# Antibody Fv design against a Hyphomicrobiales DUF6894 domain-containing protein

Target: MKRYYFDLYNGDGLVSDENGQLFESPEQARAEAIRILHDIARDEMPDRDLVKITLKMRDTGGTQVLEASLTLNAAWTA

Starting heavy and light chains, each numbered sequentially: VH: QVQLQESGAEVMKPGASVKISCKATGYMFEGYDIEWMKQRPGGGLEYIGEIDFDDGTTYYNEKFKGKATFTADTSSNTAYMQLSSLTSEDSAVYYCARKGYIIKYWGQGTTLTVSS VL: DIELTQSPATLSVTPGDSVSLSCRASQSAFMGRHWYQQKSHEPPRLLIKYAKQLVSGIPSRFSGSGSGTDFTLSINSVETEDFGMYFCGQYSQGQRTFGGGTKLEIK

Predicted starting complex, target first:
């Protein structure tokens, strides 16, 4: 079991994870990070034409070990 | 505008079944799952489960397996919850909601009264 | 399962008072707690997301704080429209749970 910390960056600011969560593997933690990012994007992106949402994963030493982002950029072309 | 419109209040006898509807407008219905919640008198909210429109799968909270059944009709943008074998413990307000990490959009609620 | 315990069950206050509502989790969950308001005969309304981000359109007298297992919703100078039920909620590891609620009522 290893502890990882997830920090969210959205258009409304930074949400820091100060306590973290335990995972059986870094791969399980990565999968959870991607799922969370997808769920938050569903909440945020349909209401805006330009949105970037970023989730950063840190280990216990404070080192960022994963970064995942989704960006929506919608513009009329006609 | 995103809107979830539930069917009207129901009064049922013990042992009956009821089907509550939740019609969605203002967004792509197939792009978002629907969650269902129960609220008994006294205020607590309980998650019943959800239906995933991408592949049609359902998930039920263990407490509600065998009690609740979810279906959907994409041609009418309507989700349904059926509650079976009703008892007085099923008397509550039932909400549908658009699934998200947070819940932004709720139905207006359907009051179910089961007279024992 | 992650249990959310809200306290107090009821707060009786006069308009103009400032109050704090507590939500304690049985274990830490990612992204903190979300706060919902529910007025009589209405569905819940989201007030605060991710522990402290105020939702667009919600008055600035509402604020959220806390981390780990202990979270607080604060209302600075309660107005008459603020009376009703308040719930904390979370979604983590395939589980959606809510606290039992705090009723804010006029003294």
């Amino acid at each position: 079991m290893k502890r990882y910390y997830f920090d969210l960056y959205n258009g409304d600011g930074l949400v820091s994870d100060e306590n973290g969560q335990l995972f059986e593997s870094p791969e399980q933690a990565r999968a959870e990070a991607i799922r969370i990012l997808h769920d938050i994007a569903r909440d945020e992106m349909p209401d805006r034409d330009l949105v970037k949402i970023t989730l950063k994963m840190r280990d216990t030493g404070g080192t960022q070990v994963l970064e995942a982002s989704l960006t929506l950029n919608a513009a009329w072309t006609a | 505008q995103v809107q979830l419109q539930e069917s009207g209040a129901e009064v049922m006898k013990p042992g009956a079944s009821v089907k509550i509807s939740c019609k969605a407008t203002g967004y792509m219905f197939e792009g978002y799952d629907i969650e269902w919640m129960k609220q008994r008198p006294g205020g607590g909210l309980e998650y019943i489960g959800e239906i995933d429109f991408d592949d049609g799968t359902t998930y039920y909270n263990e407490k509600f397996k065998g009690k609740a059944t979810f279906t959907a009709d994409t041609s009418s943008n309507t989700a349904y919850m059926q509650l079976s074998s009703l008892t007085s413990e099923d008397s509550a307000v039932y909400y549908c909601a658009r699934k998200g990490y947070i819940i932004k959009y709720w139905g207006q609620g359907t009051t179910l009264t089961v007279s024992s | 399962d992650i249990e959310l315990t809200q306290s107090p069950a009821t707060l009786s206050v006069t308009p103009g008072d400032s109050v704090s509502l507590s939500c304690r989790a049985s274990q830490s969950a990612f992204m903190g707690r979300h706060w919902y308001q529910q007025k009589s005969h209405e569905p819940p309304r989201l007030l605060i997301k991710y522990a402290k981000q105020l939702v667009s359109g919600i008055p600035s007298r509402f604020s959220g704080s806390g981390s780990g297992t202990d979270f607080t919703l604060s209302i600075n100078s309660v107005e008459t429209e603020d009376f009703g039920m308040y719930f904390c909620g979370q979604y983590s590891q395939g589980q959606r749970t809510f606290g039992g609620g705090t009723k804010l009522e006029i003294k």

All structures and outcomes here come from computed predictions of the interface, not from measurements of binding.

## The helix-facing loops and light position 50

Round 1 tries heavy D33R + G100N on the starting design. Asp33, in CDR-H1, grazes target Arg42, and Gly100, in CDR-H3, grazes target Asp43. The score is essentially unchanged. Asn100 hydrogen-bonds to target Asp43 and the Asp39 backbone, and heavy Arg98 gains a salt bridge to Asp43, while Arg33 makes no steady contact. Heavy Tyr101 and Lys104 each lose a hydrogen bond to Asp43, so gains and losses may cancel. The starting sequence remains the working design.

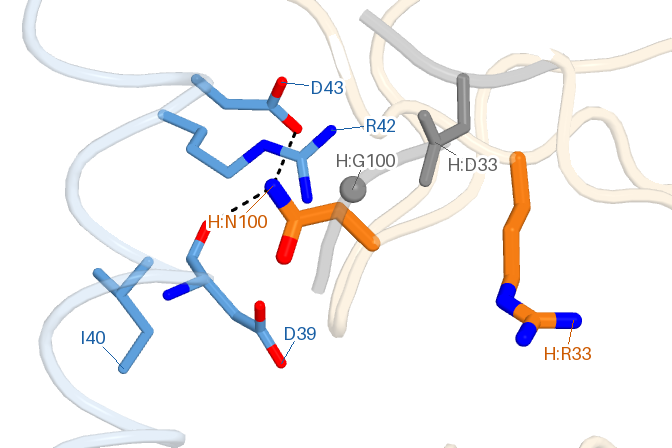
Heavy D33R + G100N near target Asp39, Arg42 and Asp43, with old side chains gray, new ones orange and target residues blue. Throughout, dashed lines are the polar contacts of just the one model drawn; the discussion ignores those that don't recur across predictions.

Round 2 combines heavy Y32Q + G100Y with light Y50F. Heavy Tyr32 packs against target Arg42 and bonds to its backbone, Gly100 is barely engaged, and light Tyr50, in CDR-L2, covers target Leu8, Val15 and Ile40. The result ties with the working design. The pose shifts: Gln32 loses contact, while Tyr100 lies against target Asp39, Arg42 and Asp43. Phe50 keeps all three hydrophobic partners, suggesting that this packing does not need the hydroxyl.

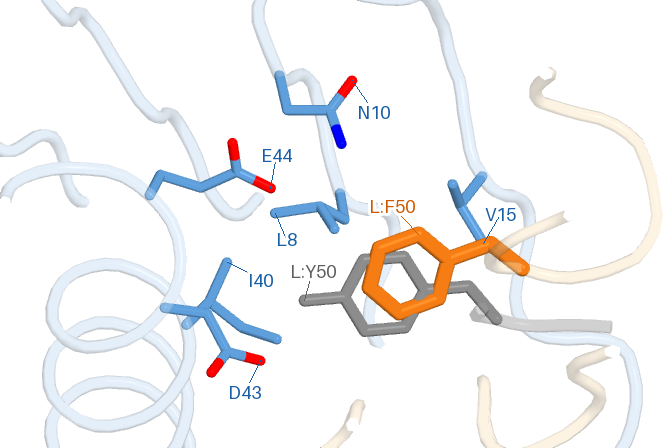
Light Y50F with target Leu8, Val15 and Ile40.

In round 3, the mutations are heavy K104R and light G32S + Q93G. Lys104 bonds to the target Asp43 backbone and forms a salt bridge with Asp47. Light Gly32 has no steady partner, and Gln93 brushes target Gln21, Glu32 and Arg35. Predicted binding holds level. Arg104 only skims target Asp43 and Glu44, and neither new light residue engages. A new salt bridge from light Lys52 to target Glu18 may compensate.

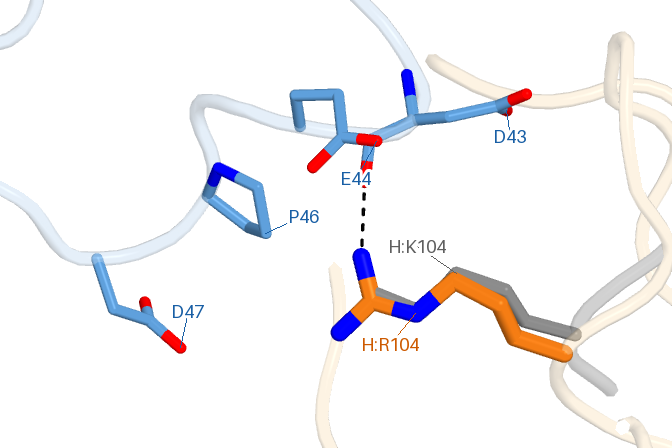
Heavy K104R with target Asp43, Glu44 and Asp47.

Round 4 tests heavy G31M with light Y50L + S92I. Gly31 and Ser92 lightly touch target Arg42 and Gln21, respectively, while Tyr50 covers the hydrophobic patch. By the score, the variant is on a par with the working design. The Met31 backbone bonds to target Arg42, and Ile92 stays peripheral. Leu50 still reaches target Leu8 and Ile40, and light Phe30 picks up Val15, so an aliphatic side chain appears able to do much of the ring's job.

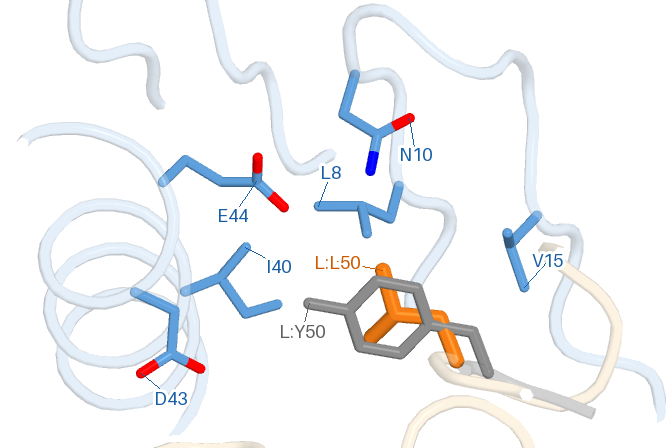
Light Y50L with target Leu8, Val15 and Ile40.

Round 5 pairs heavy G31S + G100I with light Y50K, replacing two glycines at the edge of the target helix and the tyrosine over target Leu8, Val15 and Ile40. The combination is predicted to impair binding and is dropped. It has no reliable pose from which to read contacts. Burying a lysine or crowding CDR-H3 with a branched side chain could be costly, but the mutations cannot be separated.

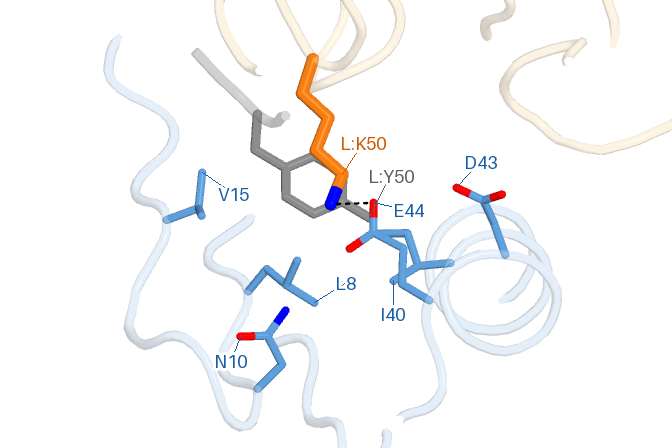
Light Y50K with target Leu8, Ile40 and Glu44.

## CDR-L1, the light framework and neighboring loops

Round 6 introduces light F30R + K49E + Y91F. Phe30 packs against target Phe6, Asp17 and Ile36, framework Lys49 forms salt bridges with target Asp12 and Glu44, and Tyr91 grazes target Arg35 and Asp39. This variant is far inferior by the score, and its placement on the target is uncertain. Charge reversal is a plausible cause, since Glu49 would face two acidic residues.

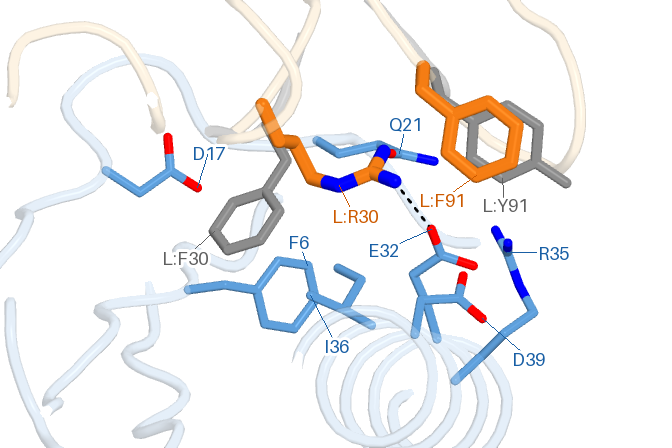
Light F30R + Y91F with target Phe6, Asp17, Arg35, Ile36 and Asp39.

Round 7 applies heavy K99R and light F30M + Y50D. Lys99 just reaches target Asp43, whereas Phe30 and Tyr50 supply much of the light chain's packing. The score hardly moves. Met30 and Asp50 make only glancing contacts, and Arg99 sits near the like charge of target Arg35. Light Tyr91 gains a hydrogen bond to target Asp39, but the contacts do not explain why losing both rings costs so little.

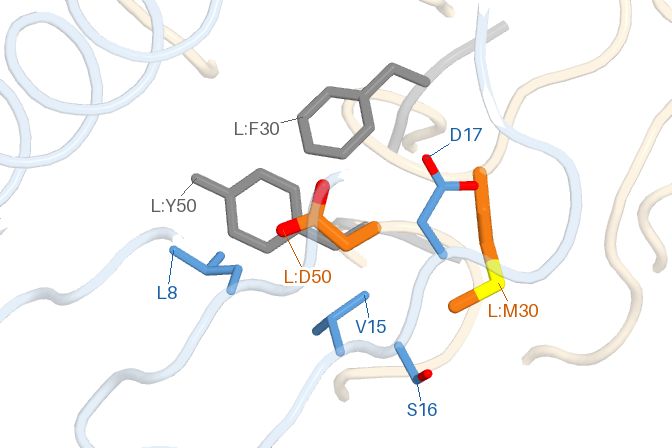
Light F30M + Y50D near target Leu8, Val15 and Asp17, with the old binder laid onto the new pose.

Round 8 joins heavy G31Q to light F30M + K49V. Gly31 skims target Arg42, Phe30 rests on target Phe6, Asp17 and Ile36, and Lys49 pairs with target Asp12 and Glu44. The design is inferior by the score. The Gln31 backbone bonds to Arg42, Met30 packs only on Asp17, and Val49 has no steady partner. Since F30M was tolerated in round 7, the lost salt bridges are the likelier cause.

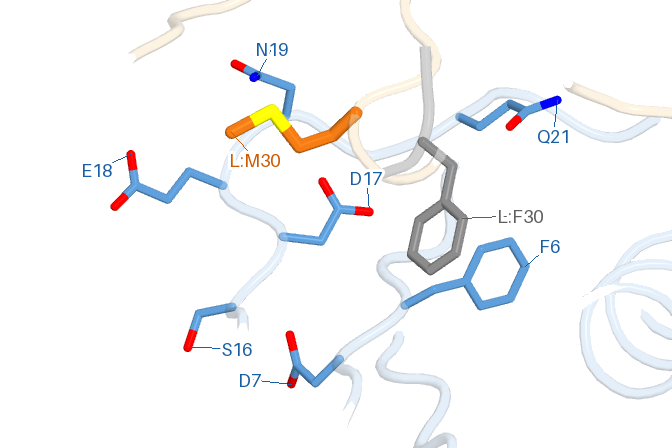
Light F30M with target Phe6, Ser16 and Asp17.

Round 9 brings together heavy D33S + K104R and light S28D. Asp33 is marginal at target Arg42, Lys104 holds target Asp43 and Asp47, and Ser28 lies against target Asn19. Predicted binding is comparable to that of the working design. Ser33 is disengaged, and Arg104 again misses the lysine's bonds. Asp28 hydrogen-bonds to Asn19, a polar match that brings no net gain in this combination.

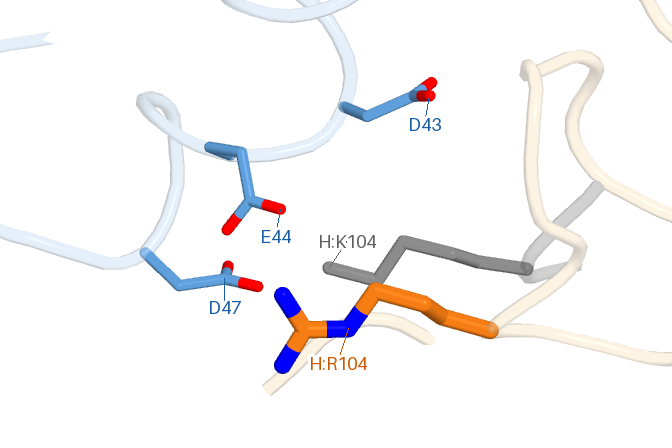
Heavy K104R beside target Asp43, Glu44 and Asp47.

Round 10 replaces three aromatics through heavy Y32E + Y101N and light F30R. Tyr32 contacts target Arg42, Tyr101 packs along target Ile36, Asp39 and Ile40 with a backbone bond to Asp43, and Phe30 meets target Phe6, Asp17 and Ile36. The score stays about even. Glu32 barely reaches Arg42, and Asn101 keeps only the backbone bond. Light Arg30 preserves the phenylalanine's packing and adds a hydrogen bond to target Gln21 and a salt bridge to Glu32, though it lies near Arg35. Those gains, with new heavy-chain contacts to target Arg42, Met45 and Pro46, may offset the losses. Arginine can evidently fit here, which casts more suspicion on K49E in round 6.

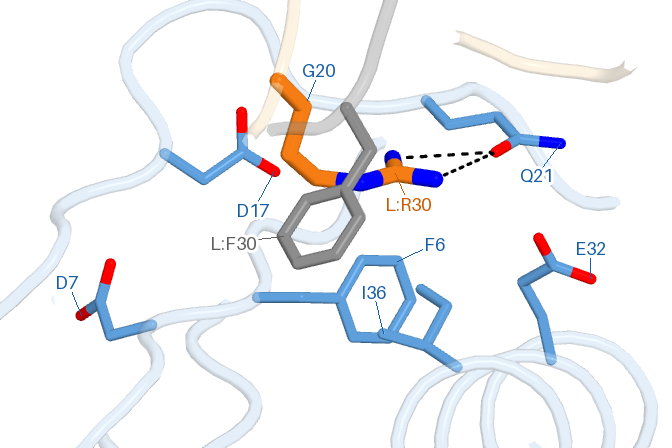
Light F30R with target Phe6, Gln21, Glu32 and Ile36.

## CDR-H3, CDR-L2 and CDR-L3

Round 11 alters CDR-H3 with heavy R98Y + I102H. Arg98 brushes target Arg42, while Ile102 packs on target Asp43 and bonds to it through the backbone. The predicted effect on binding is neutral. Tyr98 meets target Pro46, and His102 adds a side-chain hydrogen bond to Asp43. Heavy Tyr32 lets go of Arg42 and Lys104 loses its bond to Asp43, perhaps erasing the benefit.

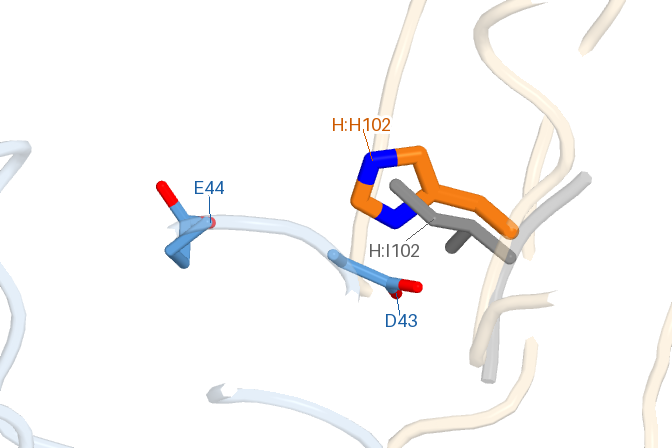
Heavy I102H with target Asp43 and Glu44.

Round 12 makes light Y50W + Q53H + S92N. Tyr50 sits on the hydrophobic patch, Gln53 hydrogen-bonds to target Asn10 and packs against Asp12 and Val15, and Ser92 grazes target Gln21. The set is predicted to impair binding severely, and no dependable pose emerges. Tryptophan may be too bulky, or histidine may fail to reproduce glutamine's reach and bonding.

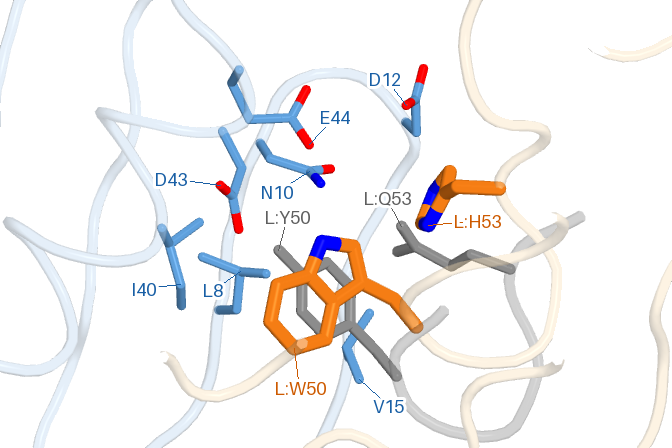
Light Y50W + Q53H with target Leu8, Asn10, Asp12 and Val15.

Round 13 combines heavy I102T with light S28N + Q93Y. Ile102 contacts target Asp43, Ser28 rests against target Asn19, and Gln93 only brushes target Gln21, Glu32 and Arg35. The variant is superior by the score and becomes the working design. Thr102 keeps the backbone bond to Asp43 and adds one from its hydroxyl. Asn28 bonds to the target Gly20 backbone, while Tyr93 packs on target Phe23 and makes a backbone bond to Glu32. Firmer contacts on separate parts of the target probably add up, although no single mutation can be credited.

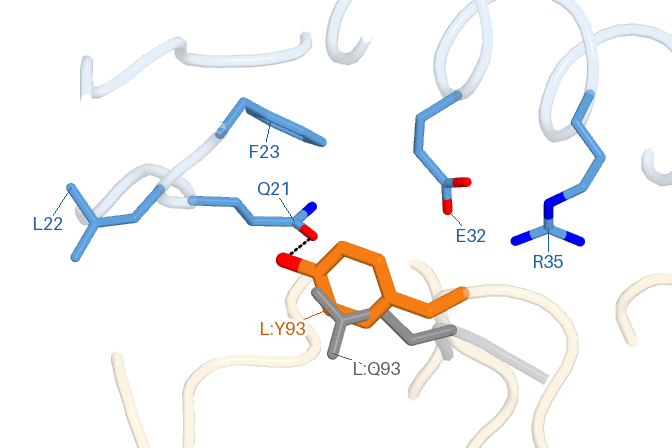
Light Q93Y with target Phe23, Glu32 and Arg35.

Round 14 adds heavy K99R and light Y91R. In the working design, Lys99 has no steady contact and Tyr91 just touches target Asp39. The pair is predicted to improve binding, and both are carried forward. Each arginine forms a salt bridge with Asp39, and heavy Tyr101 gains a backbone-to-backbone bond to it. Engaging this acid likely outweighs Arg99's proximity to target Arg42 and the loss of heavy Tyr32's hydrogen bond. K99R formed no such bridge in round 7, so its value seems to depend on context.

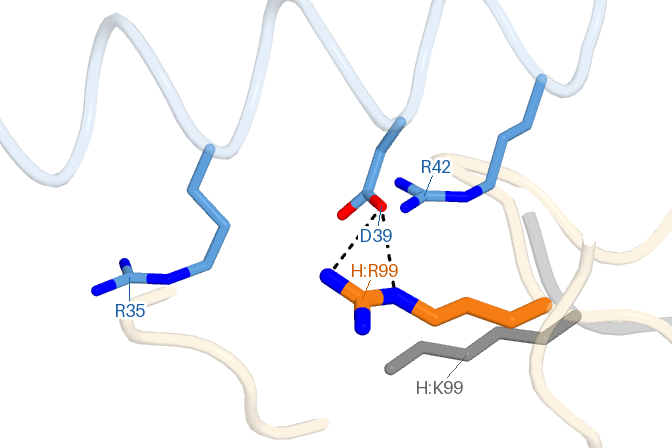
Heavy K99R with target Arg35, Asp39 and Arg42.

Round 15 tries heavy Y105R with light Y50N + Q53H. Tyr105 grazes target Asp47. Tyr50 now packs on target Leu8, Ile40 and Glu44 and hydrogen-bonds to Asp43 and Glu44, while Gln53 holds target Asn10, Asp12, Gly13 and Val15. The outcome is markedly inferior by the score. None of the new residues makes steady contact, the pose shifts, and heavy Lys104 loses its salt bridge. Losing both CDR-L2 anchors is the probable cause. Q53H also appeared in round 12, though never without a mutation at light position 50.

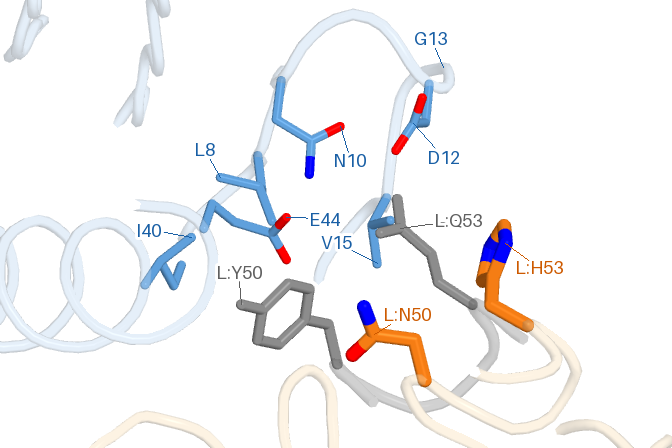
Light Y50N + Q53H with target Leu8, Asn10, Val15 and Glu44.

## Heavy position 100 and the light-chain loops

Round 16 tests heavy G100N and light N28P. Gly100 skims target Asp39, Arg42 and Asp43, and Asn28 now packs against target Asn19. These mutations are predicted to impair binding and are not kept. Asn100 bonds to Asp39 and Asp43, but heavy Tyr101 and Thr102 lose their backbone bonds to the helix, echoing the trade in round 1. Pro28 barely reaches Asn19. The disturbed CDR-H3 backbone, the proline or both could be responsible.

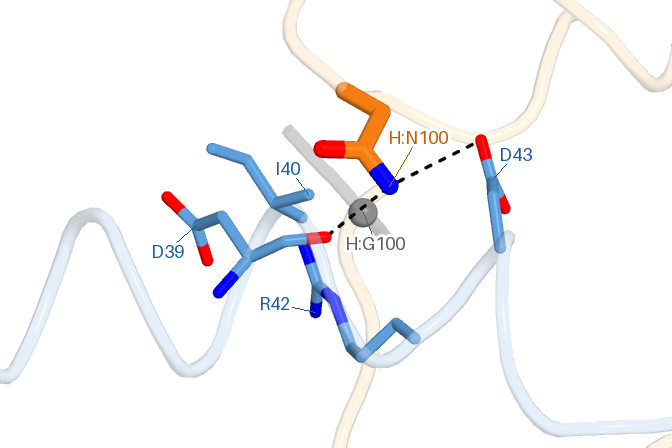
Heavy G100N with target Asp39, Arg42 and Asp43.

Round 17 introduces light M31I + V55A + G94D. Met31 packs against target Leu8, Val15 and Leu55, Val55 has no steady contact, and Gly94 brushes target Glu32 and Arg35. The design is superior by the score, and all three mutations are retained. Ile31 keeps Leu8 and Val15, while Ala55 and Asp94 make no steady contact. Light Asn28 gains a backbone bond to target Asn19, light Tyr93 packs on Arg35, and heavy Arg99 no longer lies close to Arg42. The mutated residues' own contacts do not explain the gain, which may come from the loops settling differently.

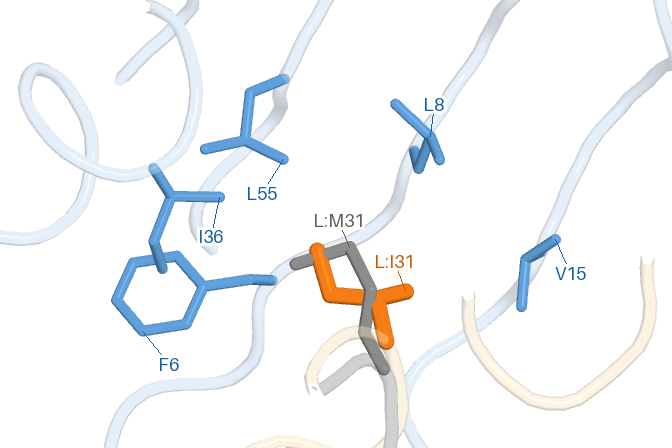
Light M31I with target Leu8, Val15 and Leu55.

## What the target wants from a binder

The best design carries heavy K99R + I102T and light S28N + M31I + V55A + Y91R + Q93Y + G94D. It is far superior to the start by the score, with a confidently predicted interface.

Its sequence: VH: QVQLQESGAEVMKPGASVKISCKATGYMFEGYDIEWMKQRPGGGLEYIGEIDFDDGTTYYNEKFKGKATFTADTSSNTAYMQLSSLTSEDSAVYYCARRGYTIKYWGQGTTLTVSS VL: DIELTQSPATLSVTPGDSVSLSCRASQNAFIGRHWYQQKSHEPPRLLIKYAKQLASGIPSRFSGSGSGTDFTLSINSVETEDFGMYFCGQRSYDQRTFGGGTKLEIK

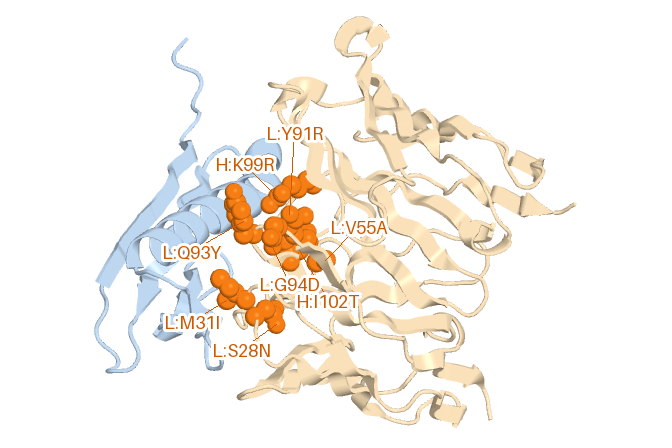
The whole final complex, with the target pale blue, the binder pale orange and side chains that differ from the start as orange spheres.

Along the target helix, the predictions favor basic residues and hydrogen-bond donors facing the acids: heavy Arg99 at Asp39, Thr102 at Asp43 and Lys104 at Asp47. Heavy Tyr101 covers target Ile36 and Ile40, and light Tyr93 lies against Arg35. Light Arg91 arrived with a predicted gain, but in the best design it lacks its salt bridge and, like heavy Arg99, sits near target Arg35, so more positive charge there deserves caution.

On the target's strands and loops, the predictions favor hydrophobic cover for Leu8 and Val15, supplied by light Phe30, Ile31 and Tyr50, with polar light Asn28 at Asn19. Light positions 30 and 50 tolerate several substitutions, though none came with a gain. The clearest residues to preserve are light Lys49, opposite target Glu44, and light Gln53, at target Asn10, because every combination replacing either is predicted to bind less well.

The predictions argue against acidic or neutral replacements for light Lys49, against changing light Tyr50 and Gln53 together, and against new side-chain bonds at heavy position 100 that cost CDR-H3 its backbone bonds to the helix. All of these preferences are inferred from mutations made in combination.